# Side-chain swaps in a minibinder against a peptidase inhibitor family I36 protein

Target, a Streptosporangiales peptidase inhibitor family I36 protein, or possibly one domain of it: MNGIVRRVSLTVAGAAVAAGVTVPVSAAHADEPLPCPRIFGVLCVFTGPNGHGELRLFRHEEQFLAPPVRSAQNQSPLPWCLYRDPGFNGEHREIDRGQTIGDLGFHAHSARPGNCPA

Starting minibinder, 70 residues: MMKRIGDFLIVIDEDEDKKTAFVLLEENGQYRAVHKLEFAADASLEEVLKVAEAIARFAAENPDYEKYFQ

Computed backbone of the complex, before any changes:
Amino acid sequence: MNGIVRRVSLTVAGAAVAAGVTVPVSAAHADEPLPCPRIFGVLCVFTGPNGHGELRLFRHEEQFLAPPVRSAQNQSPLPWCLYRDPGFNGEHREIDRGQTIGDLGFHAHSARPGNCPA
Amino acid sequence: MMKRIGDFLIVIDEDEDKKTAFVLLEENGQYRAVHKLEFAADASLEEVLKVAEAIARFAAENPDYEKYFQ
């Protein structure tokens, strides 16, 4: 009666591997667009990963982001650099023009236009 | 499409399957989304804007507006 094909779903590995996992490249690469308003020239950011939480938009450097942000979509013609600490310090990640990053890997507390430092 | 009302900016995005209206509050050189609405793709822009404007005016008059739009 309960054709529960996933009786052993707890061992996900088995089923996924067999299913001709030529499944589309789940784009481990291109992140999905975030639910940002279409405003040109801004960095669109969210406090949570993957466009969750509070949405903010800004055009200029921000020395202190509070609350900090975890996902971003660069809708400007410039790269942006997001930093873990205020004042453009600490671990950082560059977001190219037009790029979306669904999870920065850290909570960013500052951001400015331009490439990240080497 | 964009329209400013006081400290609010209304942005309406049109997609194949829907229209999305963002009500953004301008604070310290940033915009913060205070409300987001989705409409059928065939809803008229005039109707969408009218609803978004009503929300913006309500939010301007009610400091705790966010508790009404959870």

The site includes a target loop running from Pro35 to Ile39 and a target strand formed by Leu55, Arg56 and Leu57. Binder strands 1 to 3 meet the loop, while binder strand 4 pairs with the target strand and reaches target Phe58 and Glu62. All structures described here are computed models, and the binding outcomes are predictions drawn from them, not measurements.

Each variant is made from the parent sequence, meaning the best design up to that point, and is compared with it. Swaps carry forward only where stated.

## Strand 2 and the target's Pro35–Ile39 loop

The combination D15S, G29A and Q30D is a large predicted loss for binding. In the parent sequence, Asp15 on strand 2 forms a salt bridge with target Arg38, Gln30 on strand 4 rests against target Phe58 and hydrogen-bonds to Glu62, and loop residue Gly29 has no stable contact. The variant cannot be placed reliably on the target. Losing the salt bridge or bringing a carboxylate near Glu62 could be responsible, but the effects cannot be separated.

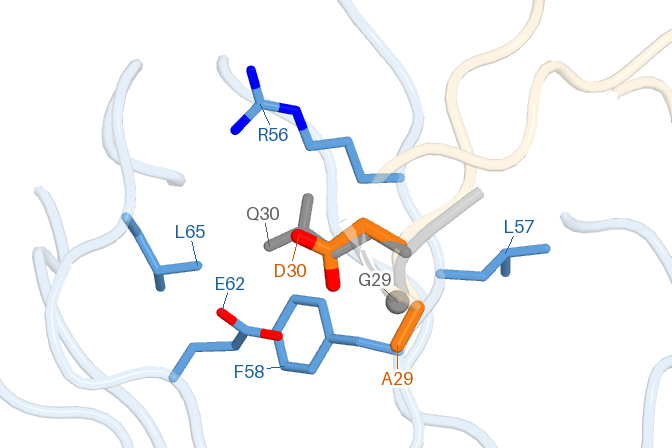
Q30D and G29A overlaid on the parent pose near target Arg56, Leu57, Phe58 and Glu62, with old side chains gray, new ones orange and target residues blue. Each close-up shows one of several predicted models, with close polar atoms joined by dashes; the text goes by what most predictions agree on, which may be fewer bonds.

Taken alone, V11A is expected to bind the target far less tightly than the parent sequence. Binder Val11, on strand 2, sits against target Pro37 and Ile39, and with alanine no dependable binding mode emerges. A methyl group is probably too small to cover this nonpolar patch.

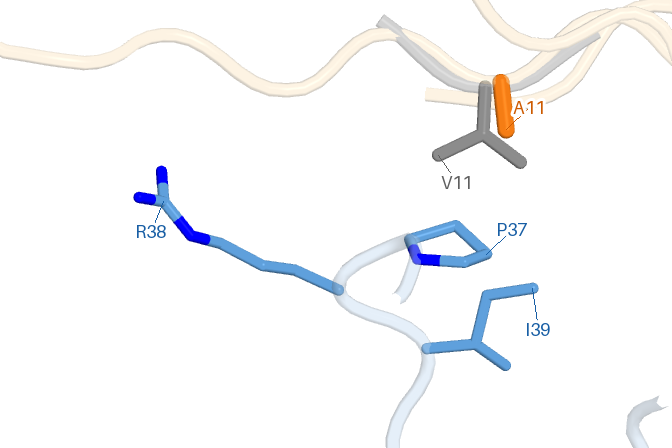
V11A overlaid on the parent pose, with target Pro37, Arg38 and Ile39.

Per the model, V11F severely impairs recognition of the target. Phenylalanine is hydrophobic like valine, yet the fit against target Pro37 and Ile39 gives way to an uncertain placement. Together with the alanine result, this suggests a space suited to a side chain of about valine's size.

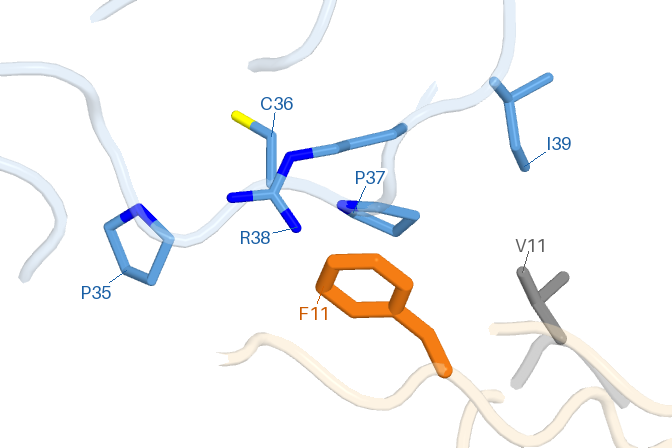
V11F beside target residues Pro35 to Ile39.

Applied together, D7Q, D13N and E66D yield a binder predicted to be tighter. On strand 2, Asn13 keeps the aspartate's contact with target Arg38, including the hydrogen bond to its backbone, and adds a hydrogen bond to the backbone of Cys36. An amide can donate hydrogen bonds as well as accept them, which may suit this exposed main chain. Binder loop positions 7 and 66 have no stable contact before or after, so D13N is the likeliest contributor, although it is not isolated. All three swaps carry forward.

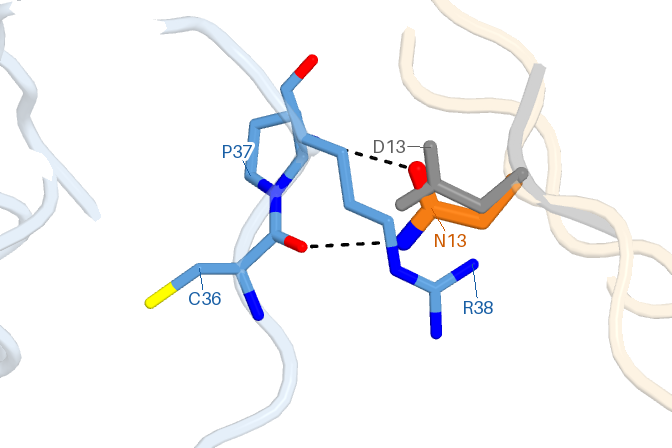
D13N with target Cys36, Pro37 and Arg38, the earlier binder overlaid on the new pose.

## Strands 3 and 4 and the loop between them

F22R with L37F and F39W amounts to a large computed loss for binding. Binder Phe22, on strand 3, lies across target Pro35, Cys36 and Pro37, whereas binder Leu37 and Phe39 on strand 4 make no lasting contact. No reliable complex results. Arginine is plausibly a poor substitute for an aromatic face against proline rings, and the larger strand 4 residues might also disturb the binder's fold.

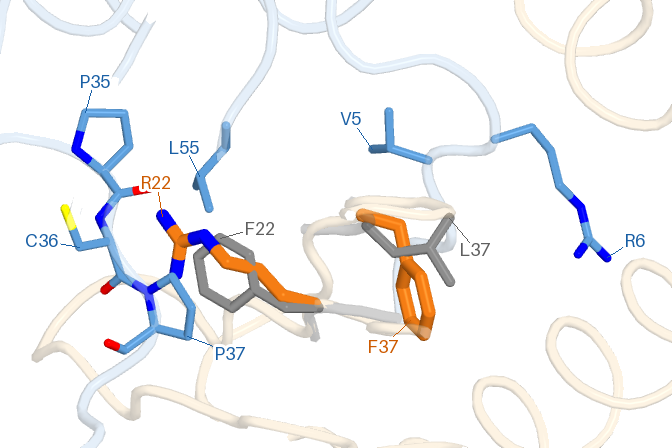
F22R and L37F overlaid on the parent pose, with target Val5, Arg6, Pro35 to Pro37 and Leu55.

On its own, the Q30G variant is predicted to bind more tightly than the parent sequence. Glycine gives up the glutamine's contacts with target Phe58 and Glu62 and only grazes Leu57. The binder repositions, so that its Phe22 gains contact with target Leu55 and its Arg32 leaves target Glu54. The benefit may come from this new seating, since the local contacts do not explain it. Q30G carries forward.

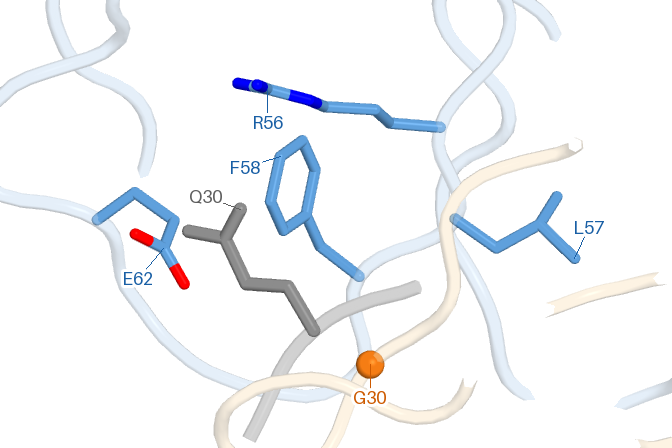
Q30G with target Arg56, Leu57, Phe58 and Glu62.

In the model, D15P, L24V and Y68Q together greatly impair recognition. The parent sequence uses Asp15 to pair with target Arg38 and Leu24, on strand 3, to cover target Pro37; its loop residue Tyr68 has no stable contact. The variant finds no convincing position. Proline removes the charge and may distort strand 2, while valine may fall short of Pro37.

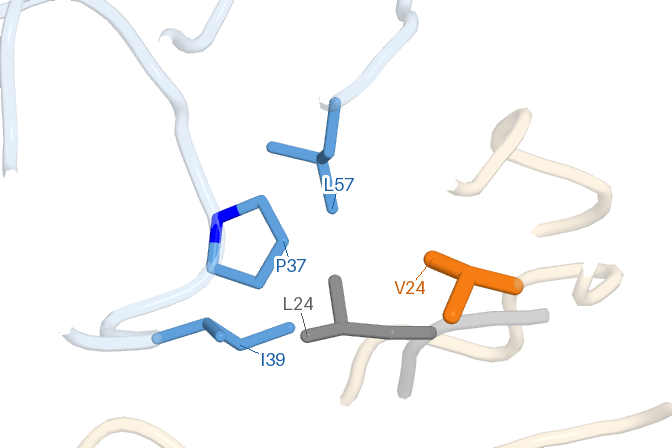
L24V with target Pro37, Ile39 and Leu57.

Introducing L9M, G30V and R32A yields a binder predicted to be about equivalent to the parent sequence. On strand 4, Val30 meets target Arg56 and Phe58, while Ala32 only brushes Leu55 and Arg56. Removing binder Arg32 thus eliminates both close packing and a like-charge approach to Arg56. On strand 2, Met9 loses the leucine's faint contact with target Ile39, and a shift in pose brings binder Leu24 onto target Leu57. These gains and losses may cancel.

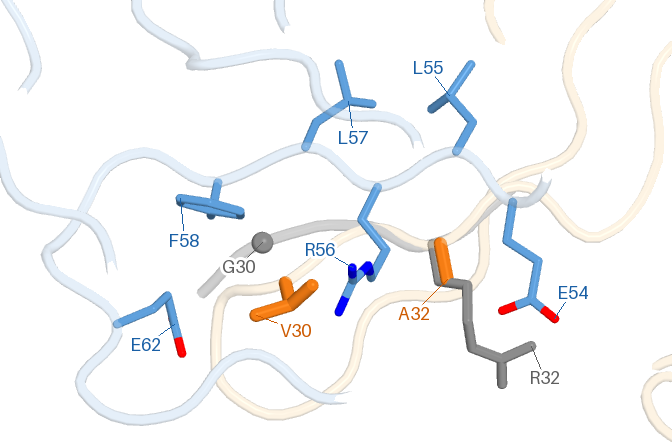
G30V and R32A with target Glu54 to Phe58 and Glu62.

The set N13Y, G29W and Q70H is a major predicted loss for binding, with no well-defined complex. Tyrosine is unlikely to reproduce the short-range hydrogen bonds from binder Asn13 to the backbone of target Cys36 and Arg38. Tryptophan adds considerable bulk where binder Gly29 skims target Arg59 and His60, so either swap could interfere. The binder's terminal Gln70 has no stable contact to lose.

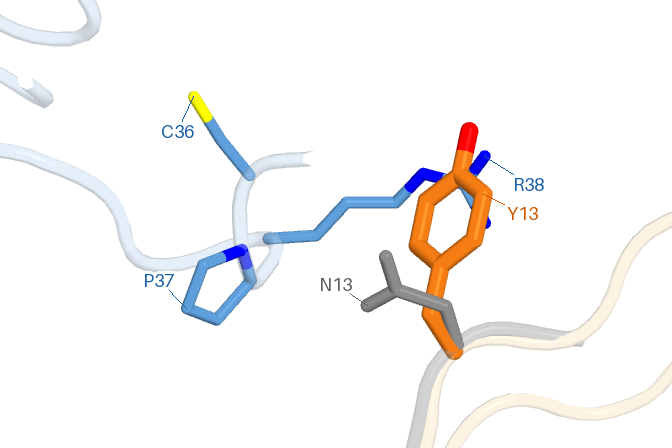
N13Y overlaid on the parent pose, with target Cys36, Pro37 and Arg38.

Taken as a whole, the G29D, K36I and E47D variant is expected to bind more tightly than the parent sequence. The pose adjusts, and loop residue Asp29 rests against target His60 and hydrogen-bonds to it, a natural pairing of carboxylate and imidazole. Binder Ile36, on strand 4, makes a light contact with target Leu55 that lysine lacks, while position 47 on helix 1 stays out of the interface. The His60 interaction is a plausible cause, though it is not tested separately. All three swaps carry forward.

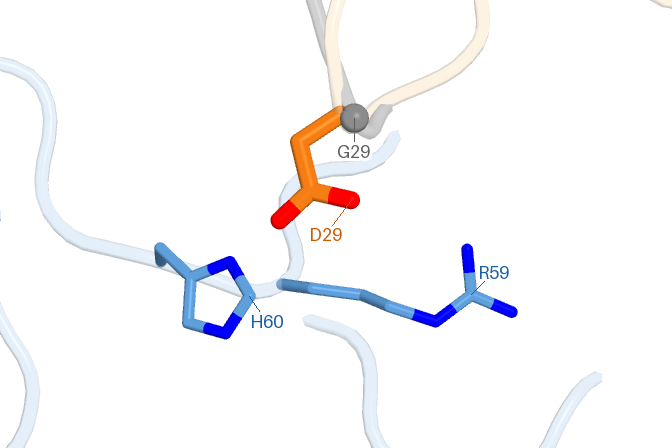
G29D with target Arg59 and His60.

According to the model, N13I, D29S and Y31D sharply impair recognition, leaving the binder's placement unresolved. Isoleucine cannot make the side-chain hydrogen bonds of binder Asn13, and serine may not reach target His60. Binder Tyr31, on strand 4, pairs its backbone with target Leu57 and lies against that residue, so aspartate would put a charge beside a nonpolar surface. Any of these could contribute.

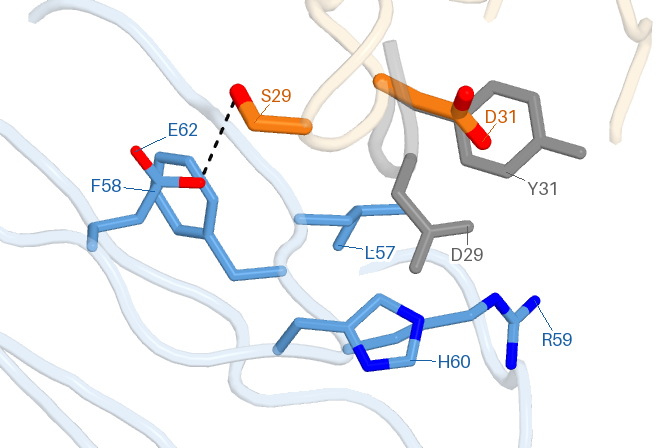
Y31D and D29S with target Leu57 to His60 and Glu62.

Applied to this binder, D15W, F22I and D29N yield looser predicted binding. Trp15 leans on target Arg38 but forms no salt bridge. Ile22 retains target Pro37 while losing the phenylalanine's reach to Pro35, Cys36 and Leu55. In the shifted pose, binder Leu24 meets target Leu57, and binder Asn29 stays against His60 while hydrogen-bonding to the target backbone from Arg59 to Glu61 and to Glu62. The added bonds apparently do not offset the losses at the Pro35–Ile39 loop.

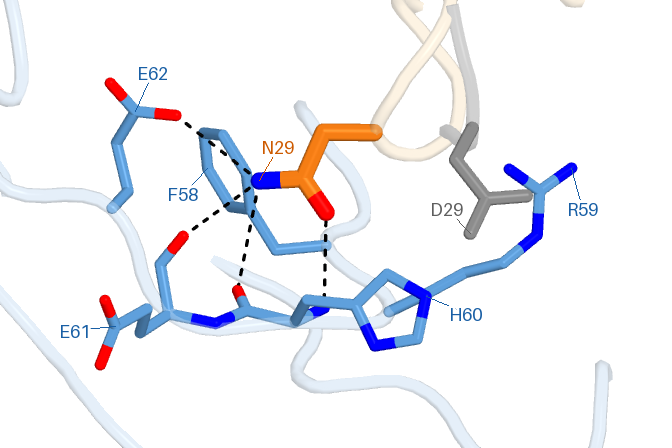
D29N with target Phe58 to Glu62, the earlier binder overlaid on the new pose.

Y31K, R32K and A33P together are a large modeled loss for binding. In the parent sequence, Tyr31 and Ala33 pair with the backbone of target Leu57 and Leu55, and Arg32 lies along target Arg56. The variant has no trustworthy pose. Proline lacks an amide hydrogen and probably disrupts the strand pairing; the lysines also remove an aromatic ring at position 31 and retain the positive charge at position 32.

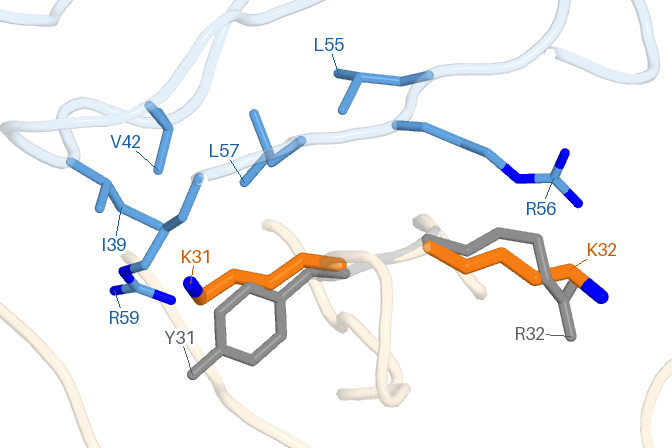
Y31K and R32K overlaid on the parent pose, with target Ile39, Val42, Leu55 to Leu57 and Arg59.

## The sheet face and its surroundings

By itself, E46K is predicted to bind about as tightly as the parent sequence. Neither glutamate nor lysine at this helix 1 position makes a stable target contact, which probably explains why the charge reversal is tolerated.

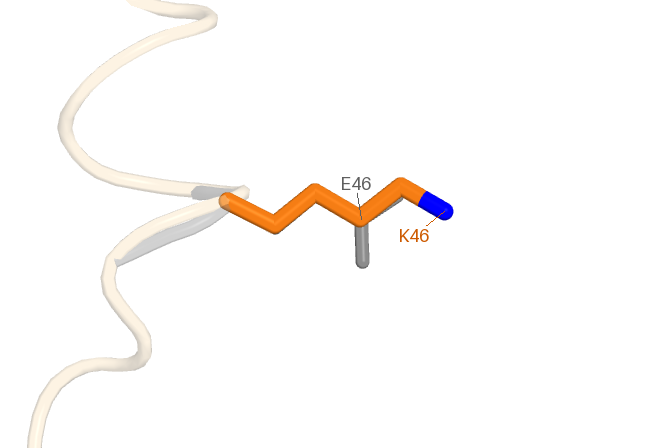
E46K, with the earlier binder overlaid on the new pose and no target residue near enough to draw.

Per the model, N13F strongly impairs recognition. The swap removes the strand 2 amide that bonds to the backbone of target Cys36 and Arg38, and no credible complex remains. This single swap shows that position 13 matters in its own right. Like the variants containing tyrosine or isoleucine there, it points to a need for a compact polar side chain.

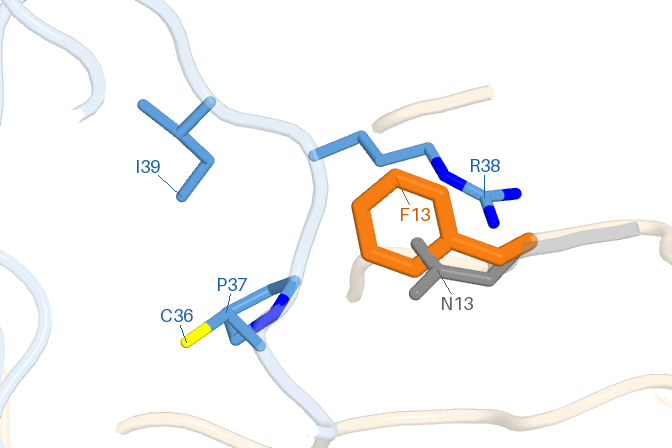
N13F overlaid on the parent pose, with target Cys36 to Ile39.

Combining L24M, E27K and G30V yields a binder computed to be roughly equal to the parent sequence. The flexible Met24 keeps target Pro37 and extends to Leu55 and Leu57, and Val30 meets target Phe58. However, Lys27 on strand 3 loses the glutamate's glancing contact with target Arg56, and binder Met2 leaves target Ile39 as the pose moves. Nonpolar contact seems to be redistributed without net benefit.

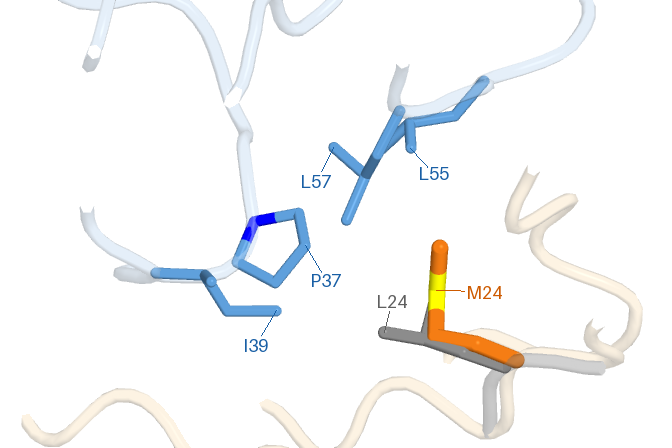
L24M with target Pro37, Ile39, Leu55 and Leu57.

E27K with I36T and D42S is a predicted loss for binding. The light contacts of binder Glu27 with target Arg56 and binder Ile36 with target Leu55 disappear, and binder loop position 42 remains uninvolved. The pose shifts, ending the like-charge approach of binder Arg32 to Arg56. Threonine may suit Leu55 less well than isoleucine does, but such marginal contacts do not fully explain the result.

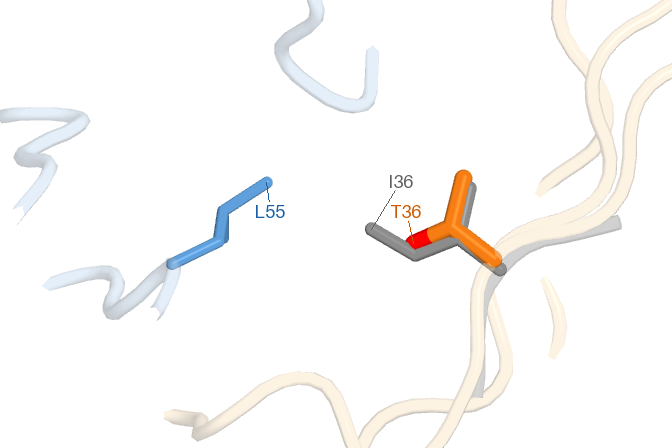
I36T with target Leu55.

Taken alone, the A43V variant is expected to bind about as tightly as the parent sequence. This binder loop position has no persistent contact with either side chain, so the added nonpolar bulk presumably has no target surface to engage.

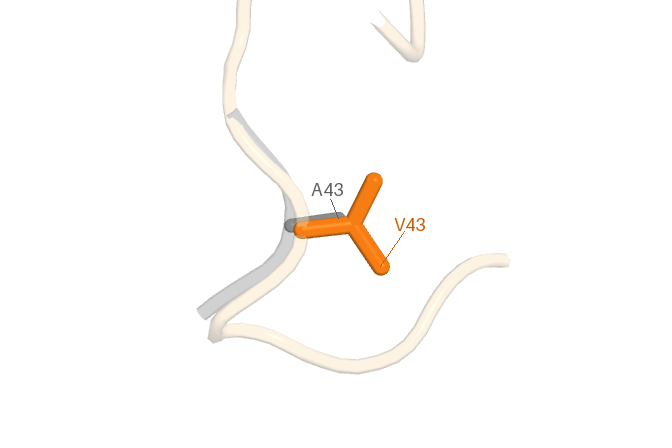
A43V, with the earlier binder overlaid on the new pose and no target residue within drawing range.

In the model, V11I, E14K and A33V together severely impair recognition. On strand 2, Ile11 still meets target Pro37 and Ile39, and Lys14 keeps its main-chain hydrogen bond to target Arg38. On strand 4, Val33 touches target Leu55 but loses the backbone pairing with it. The binder shifts, separating its Met2 from target Ile39, its Phe22 from target Pro35, and its Arg32 charge from target Arg56. Binder Leu24 gains target Leu57, and target Arg59 gains a salt bridge with binder Glu26 and a hydrogen bond with the Glu27 backbone. Extra bulk at positions 11 and 33 may displace the sheet, and the positive charge near Arg38 may also contribute.

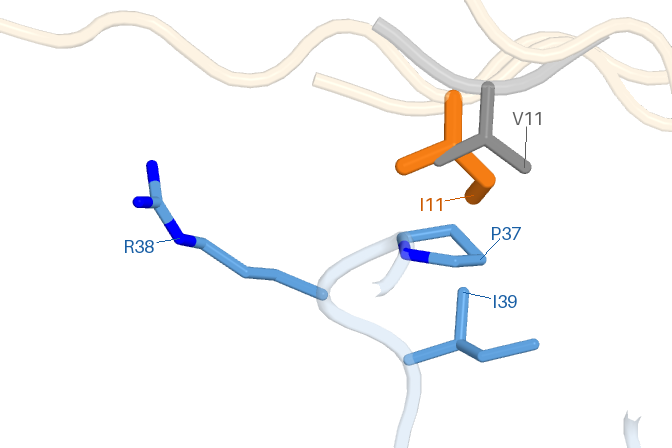
V11I with target Pro37, Arg38 and Ile39.

## The interface as a whole

The best design overall carries D7Q, D13N, G29D, Q30G, K36I, E47D and E66D, and its predicted binding is far better than that of the starting minibinder, with a confidently modeled interface.

Final sequence: MMKRIGQFLIVINEDEDKKTAFVLLEENDGYRAVHILEFAADASLEDVLKVAEAIARFAAENPDYDKYFQ

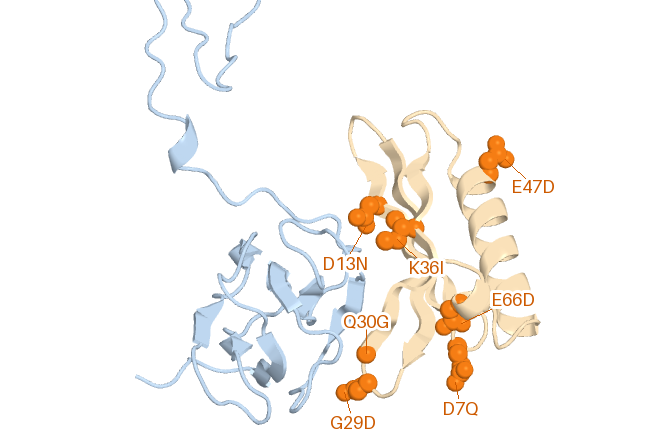
The whole final complex, with the target pale blue, the binder pale orange and side chains that differ from the start as orange spheres.

At the target's Pro35–Ile39 loop, the predictions favor a closely fitted nonpolar surface made of binder Met2, Val11, Phe22 and Leu24, with a valine-sized residue at 11 and an aromatic ring at 22. Beside it, they favor a compact amide at binder position 13 to bond with the target backbone, while the Glu14 main chain and an acidic residue at 15 hold target Arg38.

Along the target strand, they favor intact backbone pairing of binder Tyr31 and Ala33 with Leu57 and Leu55. Glycine is preferred to glutamine at binder position 30, where valine is also tolerated in combination, and the best design offers Asp29 as a hydrogen-bond partner for target His60.

The clearest things to avoid are alanine or phenylalanine at binder position 11 and a bulky hydrophobic residue at 13. With less certainty, because the swaps come in groups, the predictions also disfavor removing the Asp15 charge or the Phe22 ring, placing a charge at 31, and putting proline in the contacting strands. Added contacts elsewhere bring no predicted gain when these central interactions are given up.